# Fitting a helical minibinder to a YhcG N-terminal domain

The target is a YhcG N-terminal domain-containing protein from Bacteroidales. Its largely helical site mixes aliphatic and aromatic side chains with amides and charged groups. A binder must cover the nonpolar surface without leaving the polar groups stripped of water and unpartnered.

Target sequence: MKTALSINQPFKDWVNHLKQDIRSAQIKAAVRVNSELLHLYWQLGAEIIERQKEMTWGSGFLEELSRELMAEFPDMKGFSYRNIRSIKQWYLFYNEPYTIWQQVVSKLGEEKFFSIPWGHHLYIISQCKEVNLFGERQLNNKTGNIYGR

The starting design is an 86-residue minibinder that meets the site with its first and third helices.

Starting sequence: MSKTEKVILKMEKIEGAFIDKGKLSDEQIKEIKDDFAESKRIVRKAGEESDDDDDDDDDDDDDKFLKFLLFELLKALIVLYVIAFQ

Folding the sequences together gives this model.
Amino acid sequence: MKTALSINQPFKDWVNHLKQDIRSAQIKAAVRVNSELLHLYWQLGAEIIERQKEMTWGSGFLEELSRELMAEFPDMKGFSYRNIRSIKQWYLFYNEPYTIWQQVVSKLGEEKFFSIPWGHHLYIISQCKEVNLFGERQLNNKTGNIYGR
Amino acid sequence: MSKTEKVILKMEKIEGAFIDKGKLSDEQIKEIKDDFAESKRIVRKAGEESDDDDDDDDDDDDDKFLKFLLFELLKALIVLYVIAFQ
Repeated sequence: MKTALSINQPFKDWVNHLKQDIRSAQIKAAVRVNSELLHLYWQLGAEIIERQKEMTWGSGFLEELSRELMAEFPDMKGFSYRNIRSIKQWYLFYNEPYTIWQQVVSKLGEEKFFSIPWGHHLYIISQCKEVNLFGERQLNNKTGNIYGR
Repeated sequence: MSKTEKVILKMEKIEGAFIDKGKLSDEQIKEIKDDFAESKRIVRKAGEESDDDDDDDDDDDDDKFLKFLLFELLKALIVLYVIAFQ
């Protein structure tokens, strides 16, 4: 590389390192934002399940929740009715009926789990559900018992 | 098809589809292939050990084995996405 910009090679080197630092900071910030959002989703999913076990709210509960959250936070994309249902199903997958959360966290760690973007979480559990359904058919054929199949 | 074989086929299908998208560098592809190969090795070894111990009709043991297979698939997918989003 040549030219007048090259006459200040220490400046160009510093700028290149600065660009790398800025990109790293942007990535760290994005990971942090993603992790905080997914922790909120996890808490929300848990609270939805707890409230539904108490059976105090009708079938329109999630739709009304969505409306309230979108009205308060109109610039946030995560509170559509469809996505709130996905949040509920995501939490359920790890906590009921399969109860695999402790195994996942102890072997993978929370940091890695919550670093994955939301859309990828939905894809991952969909692939695992396919395997689980195949296994349940095999269990049913072996025992004939609904729970111990 | 055994639960072990189903998990391995799922891993191979996902690995192939992800690599075929053409967004990854050759180094990233190698890392993904190496990680999936290790995950498949672990799953195959567990399947061999389970075959040796599969004389009992204990549903609790079958449930534990299914959860182990799901965990290995889940780990492989998590590592794949971590590599892709580096």

All structures and outcomes here are computed, with a model's interface score standing in for measured binding. Each step edits the template, the best design up to that point, and is compared with it. Edits always refer to binder residues.

## 1. K6Y+K10R+L66F

K6Y+K10R+L66F is predicted to be tolerated, with no clear gain. In helix 1, Y6 keeps the lysine's contact with target F134 and adds V131, while R10 preserves the hydrogen bond to target Q127 and the salt bridge to E130. In helix 3, F66 lies against target V131 and G135, where leucine only grazed N132. Binder L70 loses target N132. The larger side chains bring no net benefit, and the template stays.

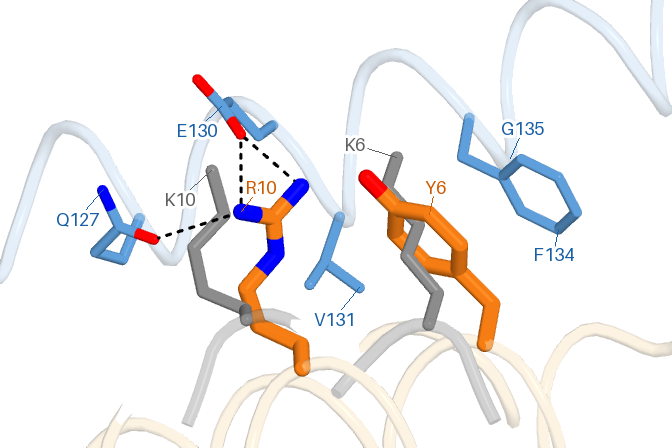
K10R and K6Y near target Q127, E130, V131 and F134, with old side chains gray, new ones orange and target residues blue. These views use one predicted model apiece and draw its polar contacts as dashes; some don't hold up in repeat predictions, and the text doesn't count them.

## 2. L77A

L77A is predicted to diminish binding. L77, in helix 3, rests on target I124 and Q127, and the alanine variant cannot be placed reliably. A methyl group probably falls short of the surface that leucine covers. L77 is retained.

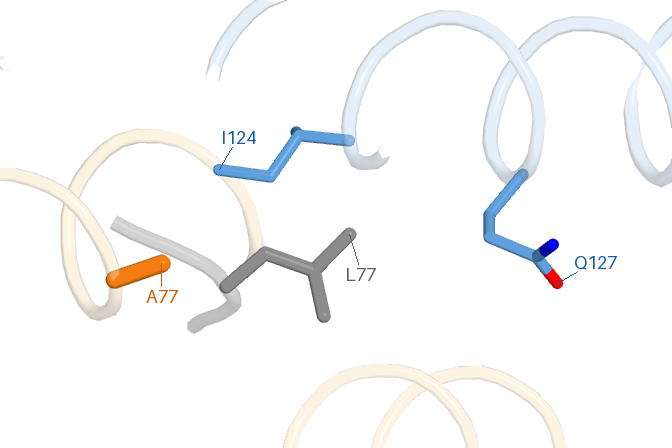
L77A with target I124 and Q127.

## 3. I78M

I78M leaves the score essentially level. I78, in helix 3, touches target L108 and I116, and methionine extends this to Y94, V104 and F113. Meanwhile, contact with target V131 passes from binder L70 to V7. The cost of ordering a flexible chain may offset its wider reach. The edit is not adopted.

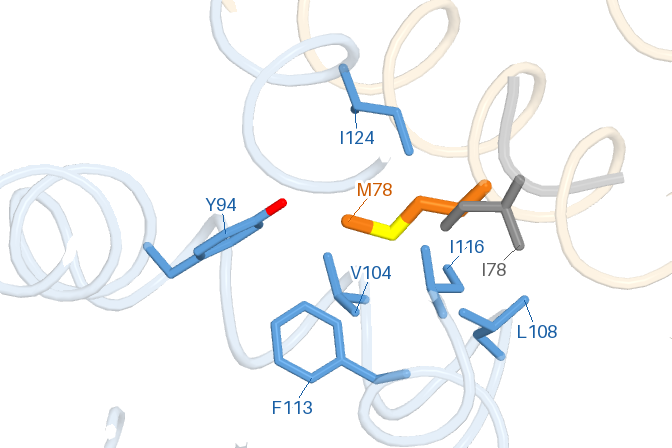
I78M among target Y94, V104, L108, F113 and I116.

## 4. M1T

M1T is inferior by the score. The binder's N-terminal methionine only brushes target Q138, yet with threonine the model finds no dependable arrangement of the complex. So faint a contact does not explain the loss. M1 stays.

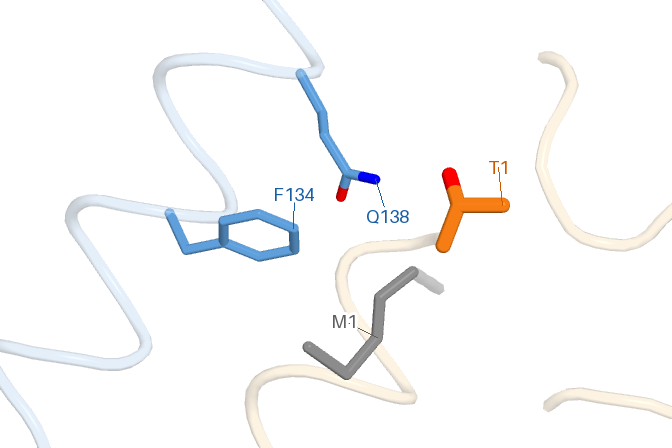
M1T near target F134 and Q138, with the variant overlaid on the earlier pose.

## 5. L74M

L74M is predicted to be damaging. L74, in helix 3, nestles against target Y94 and C128, whereas the methionine variant has no well-defined binding mode. Both side chains are hydrophobic, which suggests that leucine's branched shape matters here. The template is unchanged.

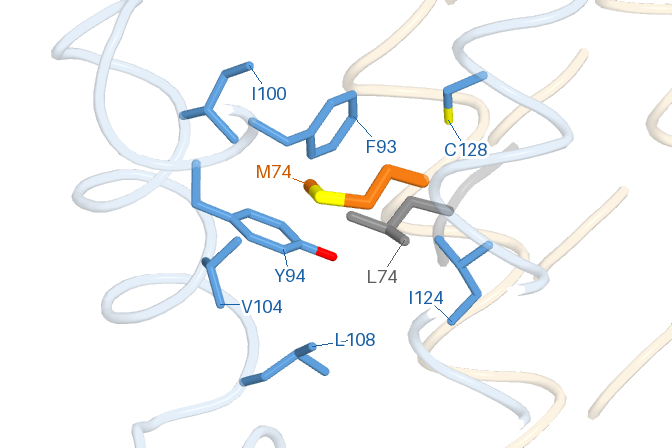
L74M beside target F93, Y94, I124 and C128.

## 6. L66E

L66E is predicted to be advantageous. L66 scarcely reaches target N132, and glutamate makes no lasting contact at all. Elsewhere, binder F71 gains target I100 while binder L70 lets go of V131. The helix may settle slightly differently, but no interaction of the glutamate itself accounts for the gain. This variant becomes the template.

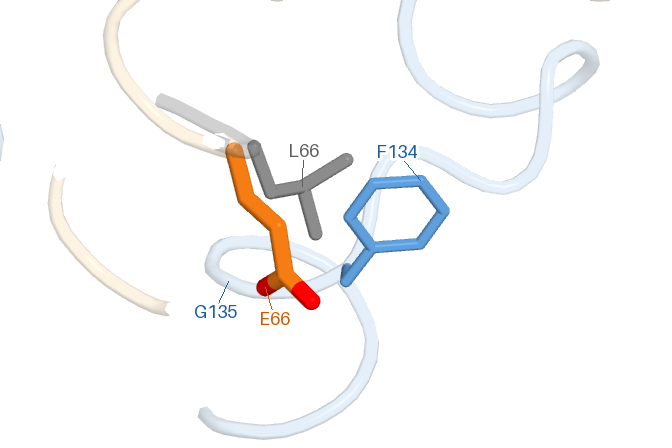
L66E near target F134 and G135, with the old binder overlaid on the new pose.

## 7. L74F

L74F is predicted to diminish binding sharply. In this template L74 sits against target F93, Y94 and C128, and phenylalanine leaves the docking uncertain. The rigid ring is probably too bulky. Together with L74M, this points to a pocket that is selective for shape. Leucine remains.

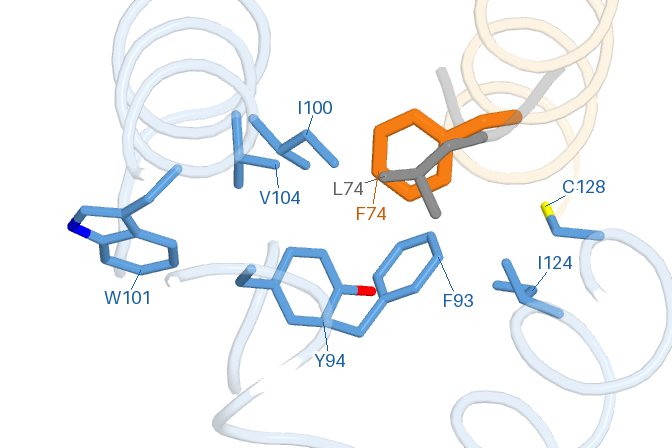
L74F among target F93, Y94, I100 and C128.

## 8. E66M+F71M+Y81F

E66M+F71M+Y81F is far superior by the score. All three positions lie in helix 3. M66 reaches target V131, where glutamate had no partner, and M71 keeps the former ring's contact with target I100 while adding Q103. F81 retains tyrosine's contacts with target H120, Y123 and I124 and gains I116. Binder F18 also meets target Y123.

Removing the hydroxyl at position 81 may ease burial, and the methionines may adapt well to an uneven surface, but their separate contributions are unknown. All three edits are carried forward.

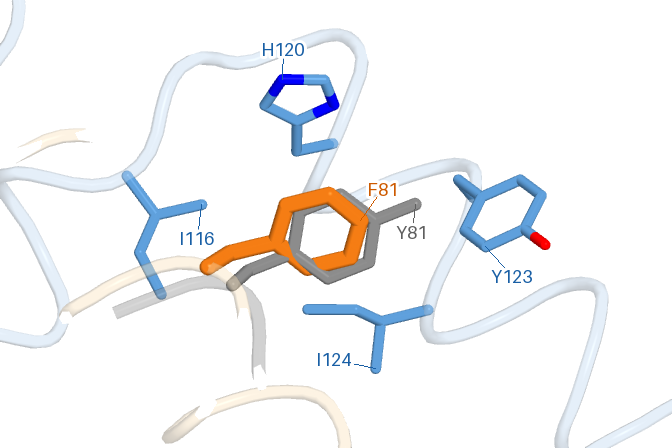
Y81F with target I116, H120, Y123 and I124.

## 9. V79D+F81L+F85H

V79D+F81L+F85H is predicted to be severely damaging. At the end of helix 3, V79 only skims target K107, F81 covers the patch from target I116 to I124, and F85 leans on target P117 and H120. The variant yields no trustworthy complex. Shrinking one ring, making another polar and adding a charge could each contribute. None is kept.

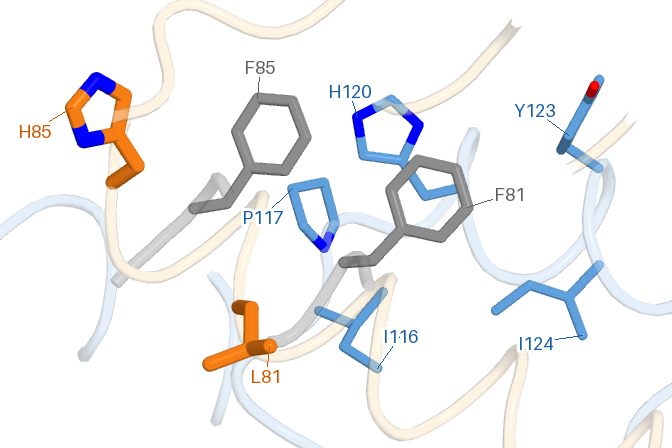
F81L and F85H near target I116, P117, H120 and Y123, with the variant overlaid on the earlier pose.

## 10. Q86L

Q86L is predicted to diminish binding. The binder's C-terminal glutamine has no regular partner, while leucine touches target S115. A small polar serine probably offers little reward to a hydrophobic side chain, although the contacts give no clear reason for a loss. Q86 stays.

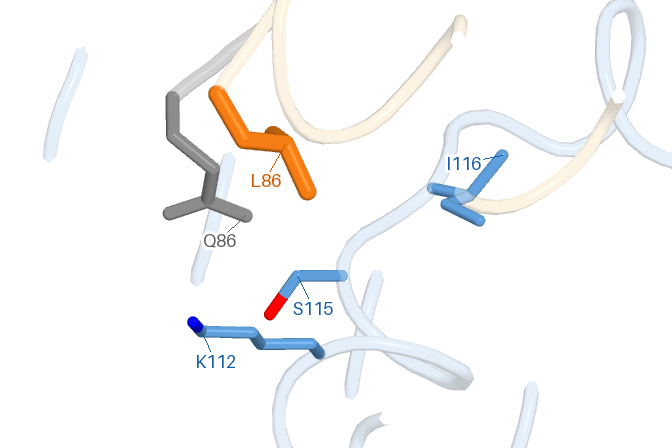
Q86L near target K112, S115 and I116.

## 11. K3L

K3L is predicted to boost binding. K3, early in helix 1, makes no consistent contact, whereas leucine settles onto target F134 and G135. An aromatic ring beside a glycine offers an accessible surface that plausibly suits a nonpolar side chain. Binder M1 now also meets target F134 and forms a backbone hydrogen bond with Q138, and binder D62 gains target L139. L3 joins the template.

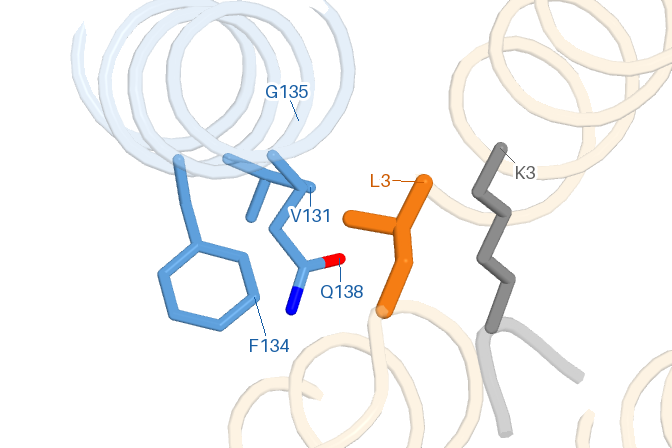
K3L with target V131, F134, G135 and Q138.

## 12. L70K

L70K is predicted to be tolerated, without improving on the template. Lysine at this helix 3 position keeps leucine's contacts with target V131 and N132 and adds a hydrogen bond to N132. Binder V7 and M66 gain contact around target V131, but binder M1 loses target F134 and Q138, and binder L3 loses G135. The gains and losses appear to cancel, and L70 stays.

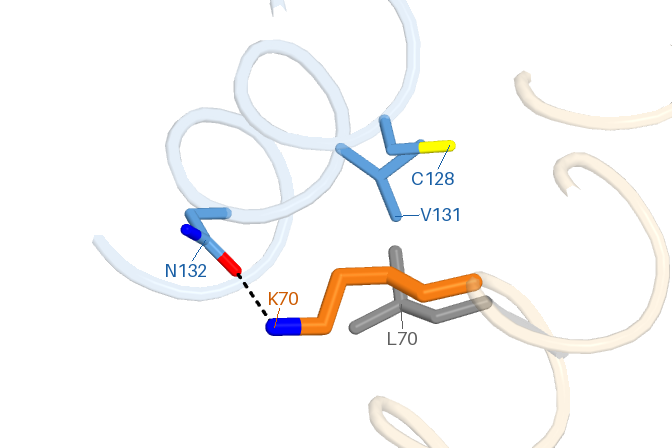
L70K beside target C128, V131 and N132.

## 13. K10R+I14M+F18V

K10R+I14M+F18V is markedly inferior by the score. Along helix 1, K10 pairs with target Q127 and E130, I14 rests on target Y123 and Q127, and F18 lies at the fringe of target Y123. The variant cannot be docked with confidence. Arginine preserved the polar links in step 1, so suspicion leans toward the other two edits, though the background differs and none is isolated. The template stands.

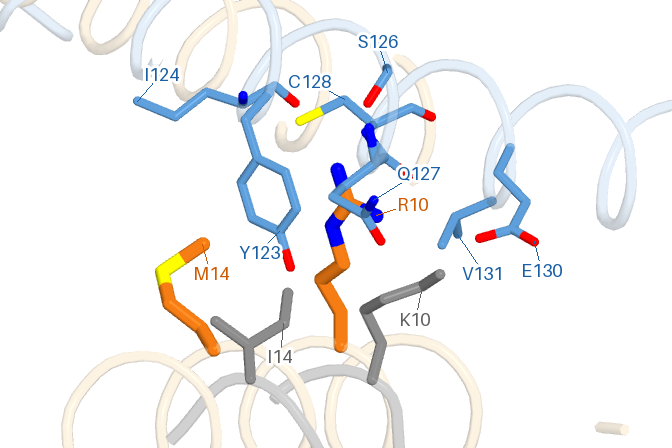
K10R and I14M near target Y123, Q127 and E130, with the variant overlaid on the earlier pose.

## 14. L3A

L3A is predicted to be damaging. Alanine gives up leucine's hold on target F134 and G135. Binder M1 loses target F134 and Q138 as well, and binder K10 no longer packs against target Q127. With lysine and alanine both inferior, position 3 appears to need nonpolar bulk, which may also steady the N-terminus. L3 is kept.

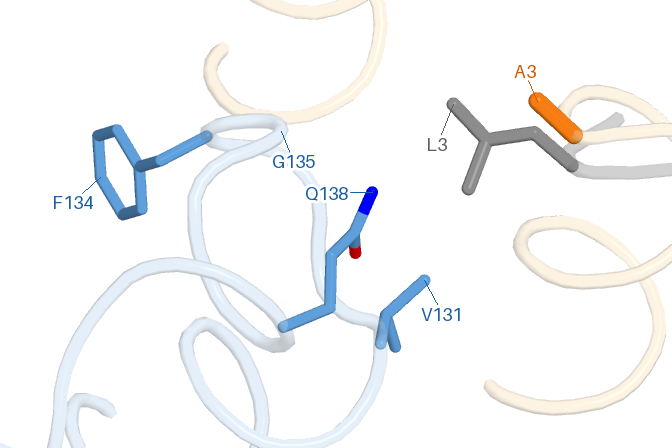
L3A with target F134, G135 and Q138.

## 15. I78L

I78L is superior by the score. Leucine keeps isoleucine's contacts with target V104, L108, I116 and I124 and also reaches F113. Moving the branch one carbon outward probably fits this hydrophobic pocket better, and leucine is also the better helix former. Methionine reached F113 without benefit on an earlier template, so that contact alone is unlikely to be the explanation. L78 is carried forward.

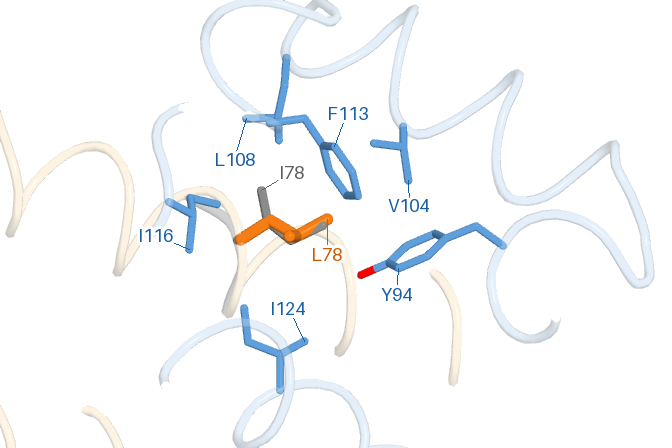
I78L among target V104, L108, F113, I116 and I124.

## 16. D35E+L78I+V82T

D35E+L78I+V82T is predicted to diminish binding. In helix 2, E35 forms a salt bridge with target K107, which aspartate hardly reached. In helix 3, I78 loses target F113, I116 and I124, and T82 keeps valine's contacts with target L108 and K112 but loses I116. Contacts also shift along helix 1, where M1 releases target F134 and Q138. The new ion pair seemingly cannot repay the thinner hydrophobic packing, and the edits are dropped.

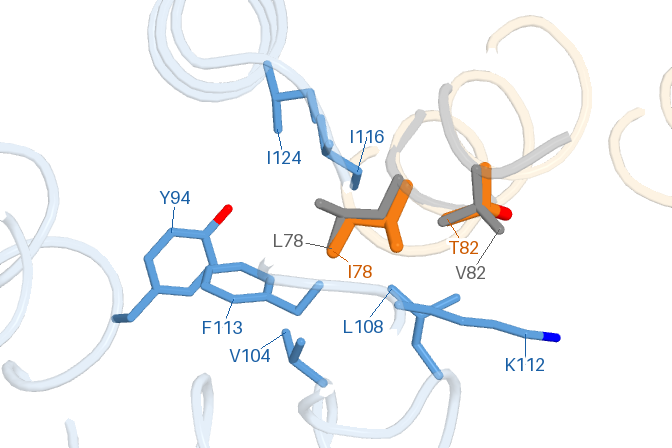
L78I and V82T with target L108, K112, F113 and I116.

## 17. K75L

K75L is predicted to be strongly damaging. K75, in helix 3, lies along target K107 and donates a hydrogen bond to Q103. Leucine still touches target K107 and adds V104, but cannot make that bond. Lysine probably suits this polar border because it combines a hydrocarbon stem with a hydrogen-bonding tip. K75 is retained.

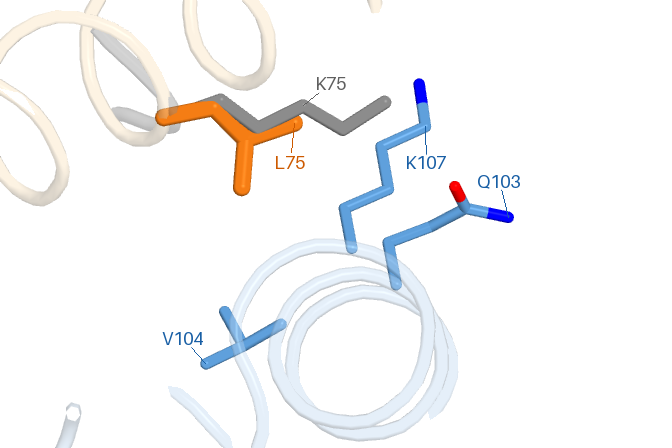
K75L beside target Q103, V104 and K107.

## 18. A17K+D62L+L70K

A17K+D62L+L70K is far inferior by the score, and the variant has no convincing placement. In the template, A17 in helix 1 has no stable partner. In helix 3, D62 touches target L139 and forms a salt bridge with K142, while L70 covers target V131 and N132. Since L70K alone was tolerated, losing the D62 charge is a plausible cause, although A17K or the combination could be responsible. The template is unchanged.

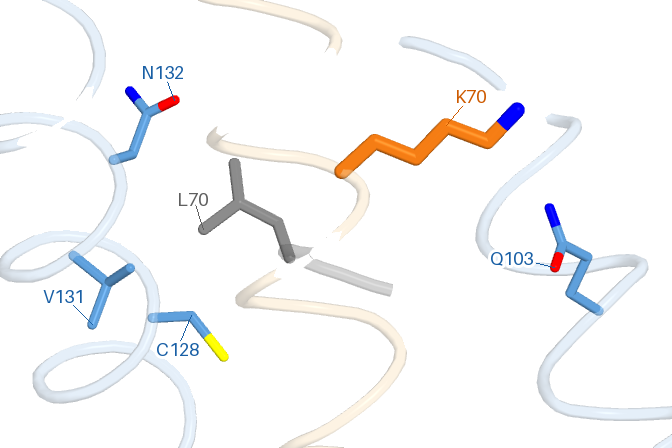
L70K near target C128, V131 and N132, with the variant overlaid on the earlier pose.

## 19. M71F+L78I+F81Y

M71F+L78I+F81Y is predicted to diminish binding greatly. These edits restore three starting residues in helix 3. F71 trades target I100 for V104, I78 loses target V104, and Y81 touches the same target residues as phenylalanine. Binder F85 shifts from target P117 to H120, while binder M1 and I14 lose target F134 and Y123, respectively. These modest shifts do not fully explain so large a drop, but the result supports M71, L78 and F81 as a set. All three stay.

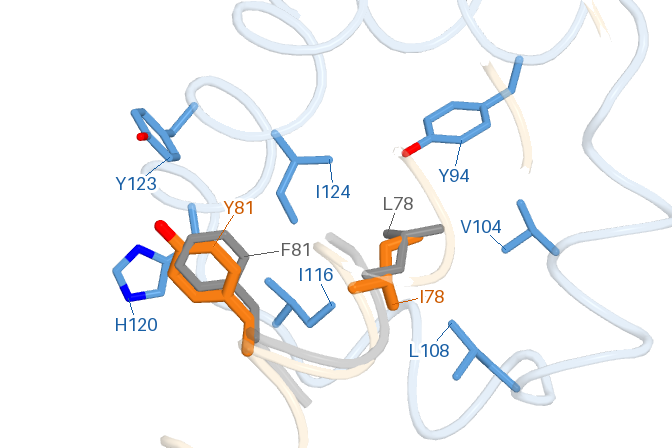
L78I and F81Y with target V104, L108, I116, H120 and Y123.

## What the target asks of a binder

The best design is the template from step 15, which differs from the start by K3L+L66M+F71M+I78L+Y81F. It is far superior by the score, and its interface is predicted with confidence.

Final sequence: MSLTEKVILKMEKIEGAFIDKGKLSDEQIKEIKDDFAESKRIVRKAGEESDDDDDDDDDDDDDKFMKFLLMELLKALLVLFVIAFQ

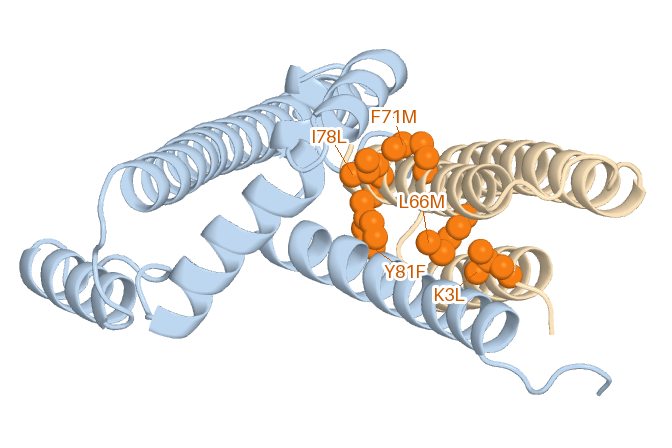
The final complex, with the target pale blue, the binder pale orange and side chains that differ from the start as orange spheres.

The predictions favor a closely fitted hydrophobic face on helix 3. Leucine suits position 74 against target F93, Y94 and C128, position 77 against I124 and Q127, and position 78 in the pocket around L108, F113 and I116. Binder F81, V82 and F85 continue this face, and methionines at 66 and 71 flank it, although these were varied only in combinations. At the binder's N-terminus, the predictions favor keeping M1 and placing leucine at position 3, against target F134 and G135.

Around this core, the favored design keeps polar partners: binder K75 for target Q103, K10 for target Q127 and E130, and D62 for target K142. The evidence is most direct for K75.

The predictions argue against trimming L3 or L77 to alanine, substituting methionine or phenylalanine for L74, and putting leucine in place of K75 or Q86. Extra contacts alone do not reliably help. On this site, the model favors side chains that match both the local shape and the local polarity.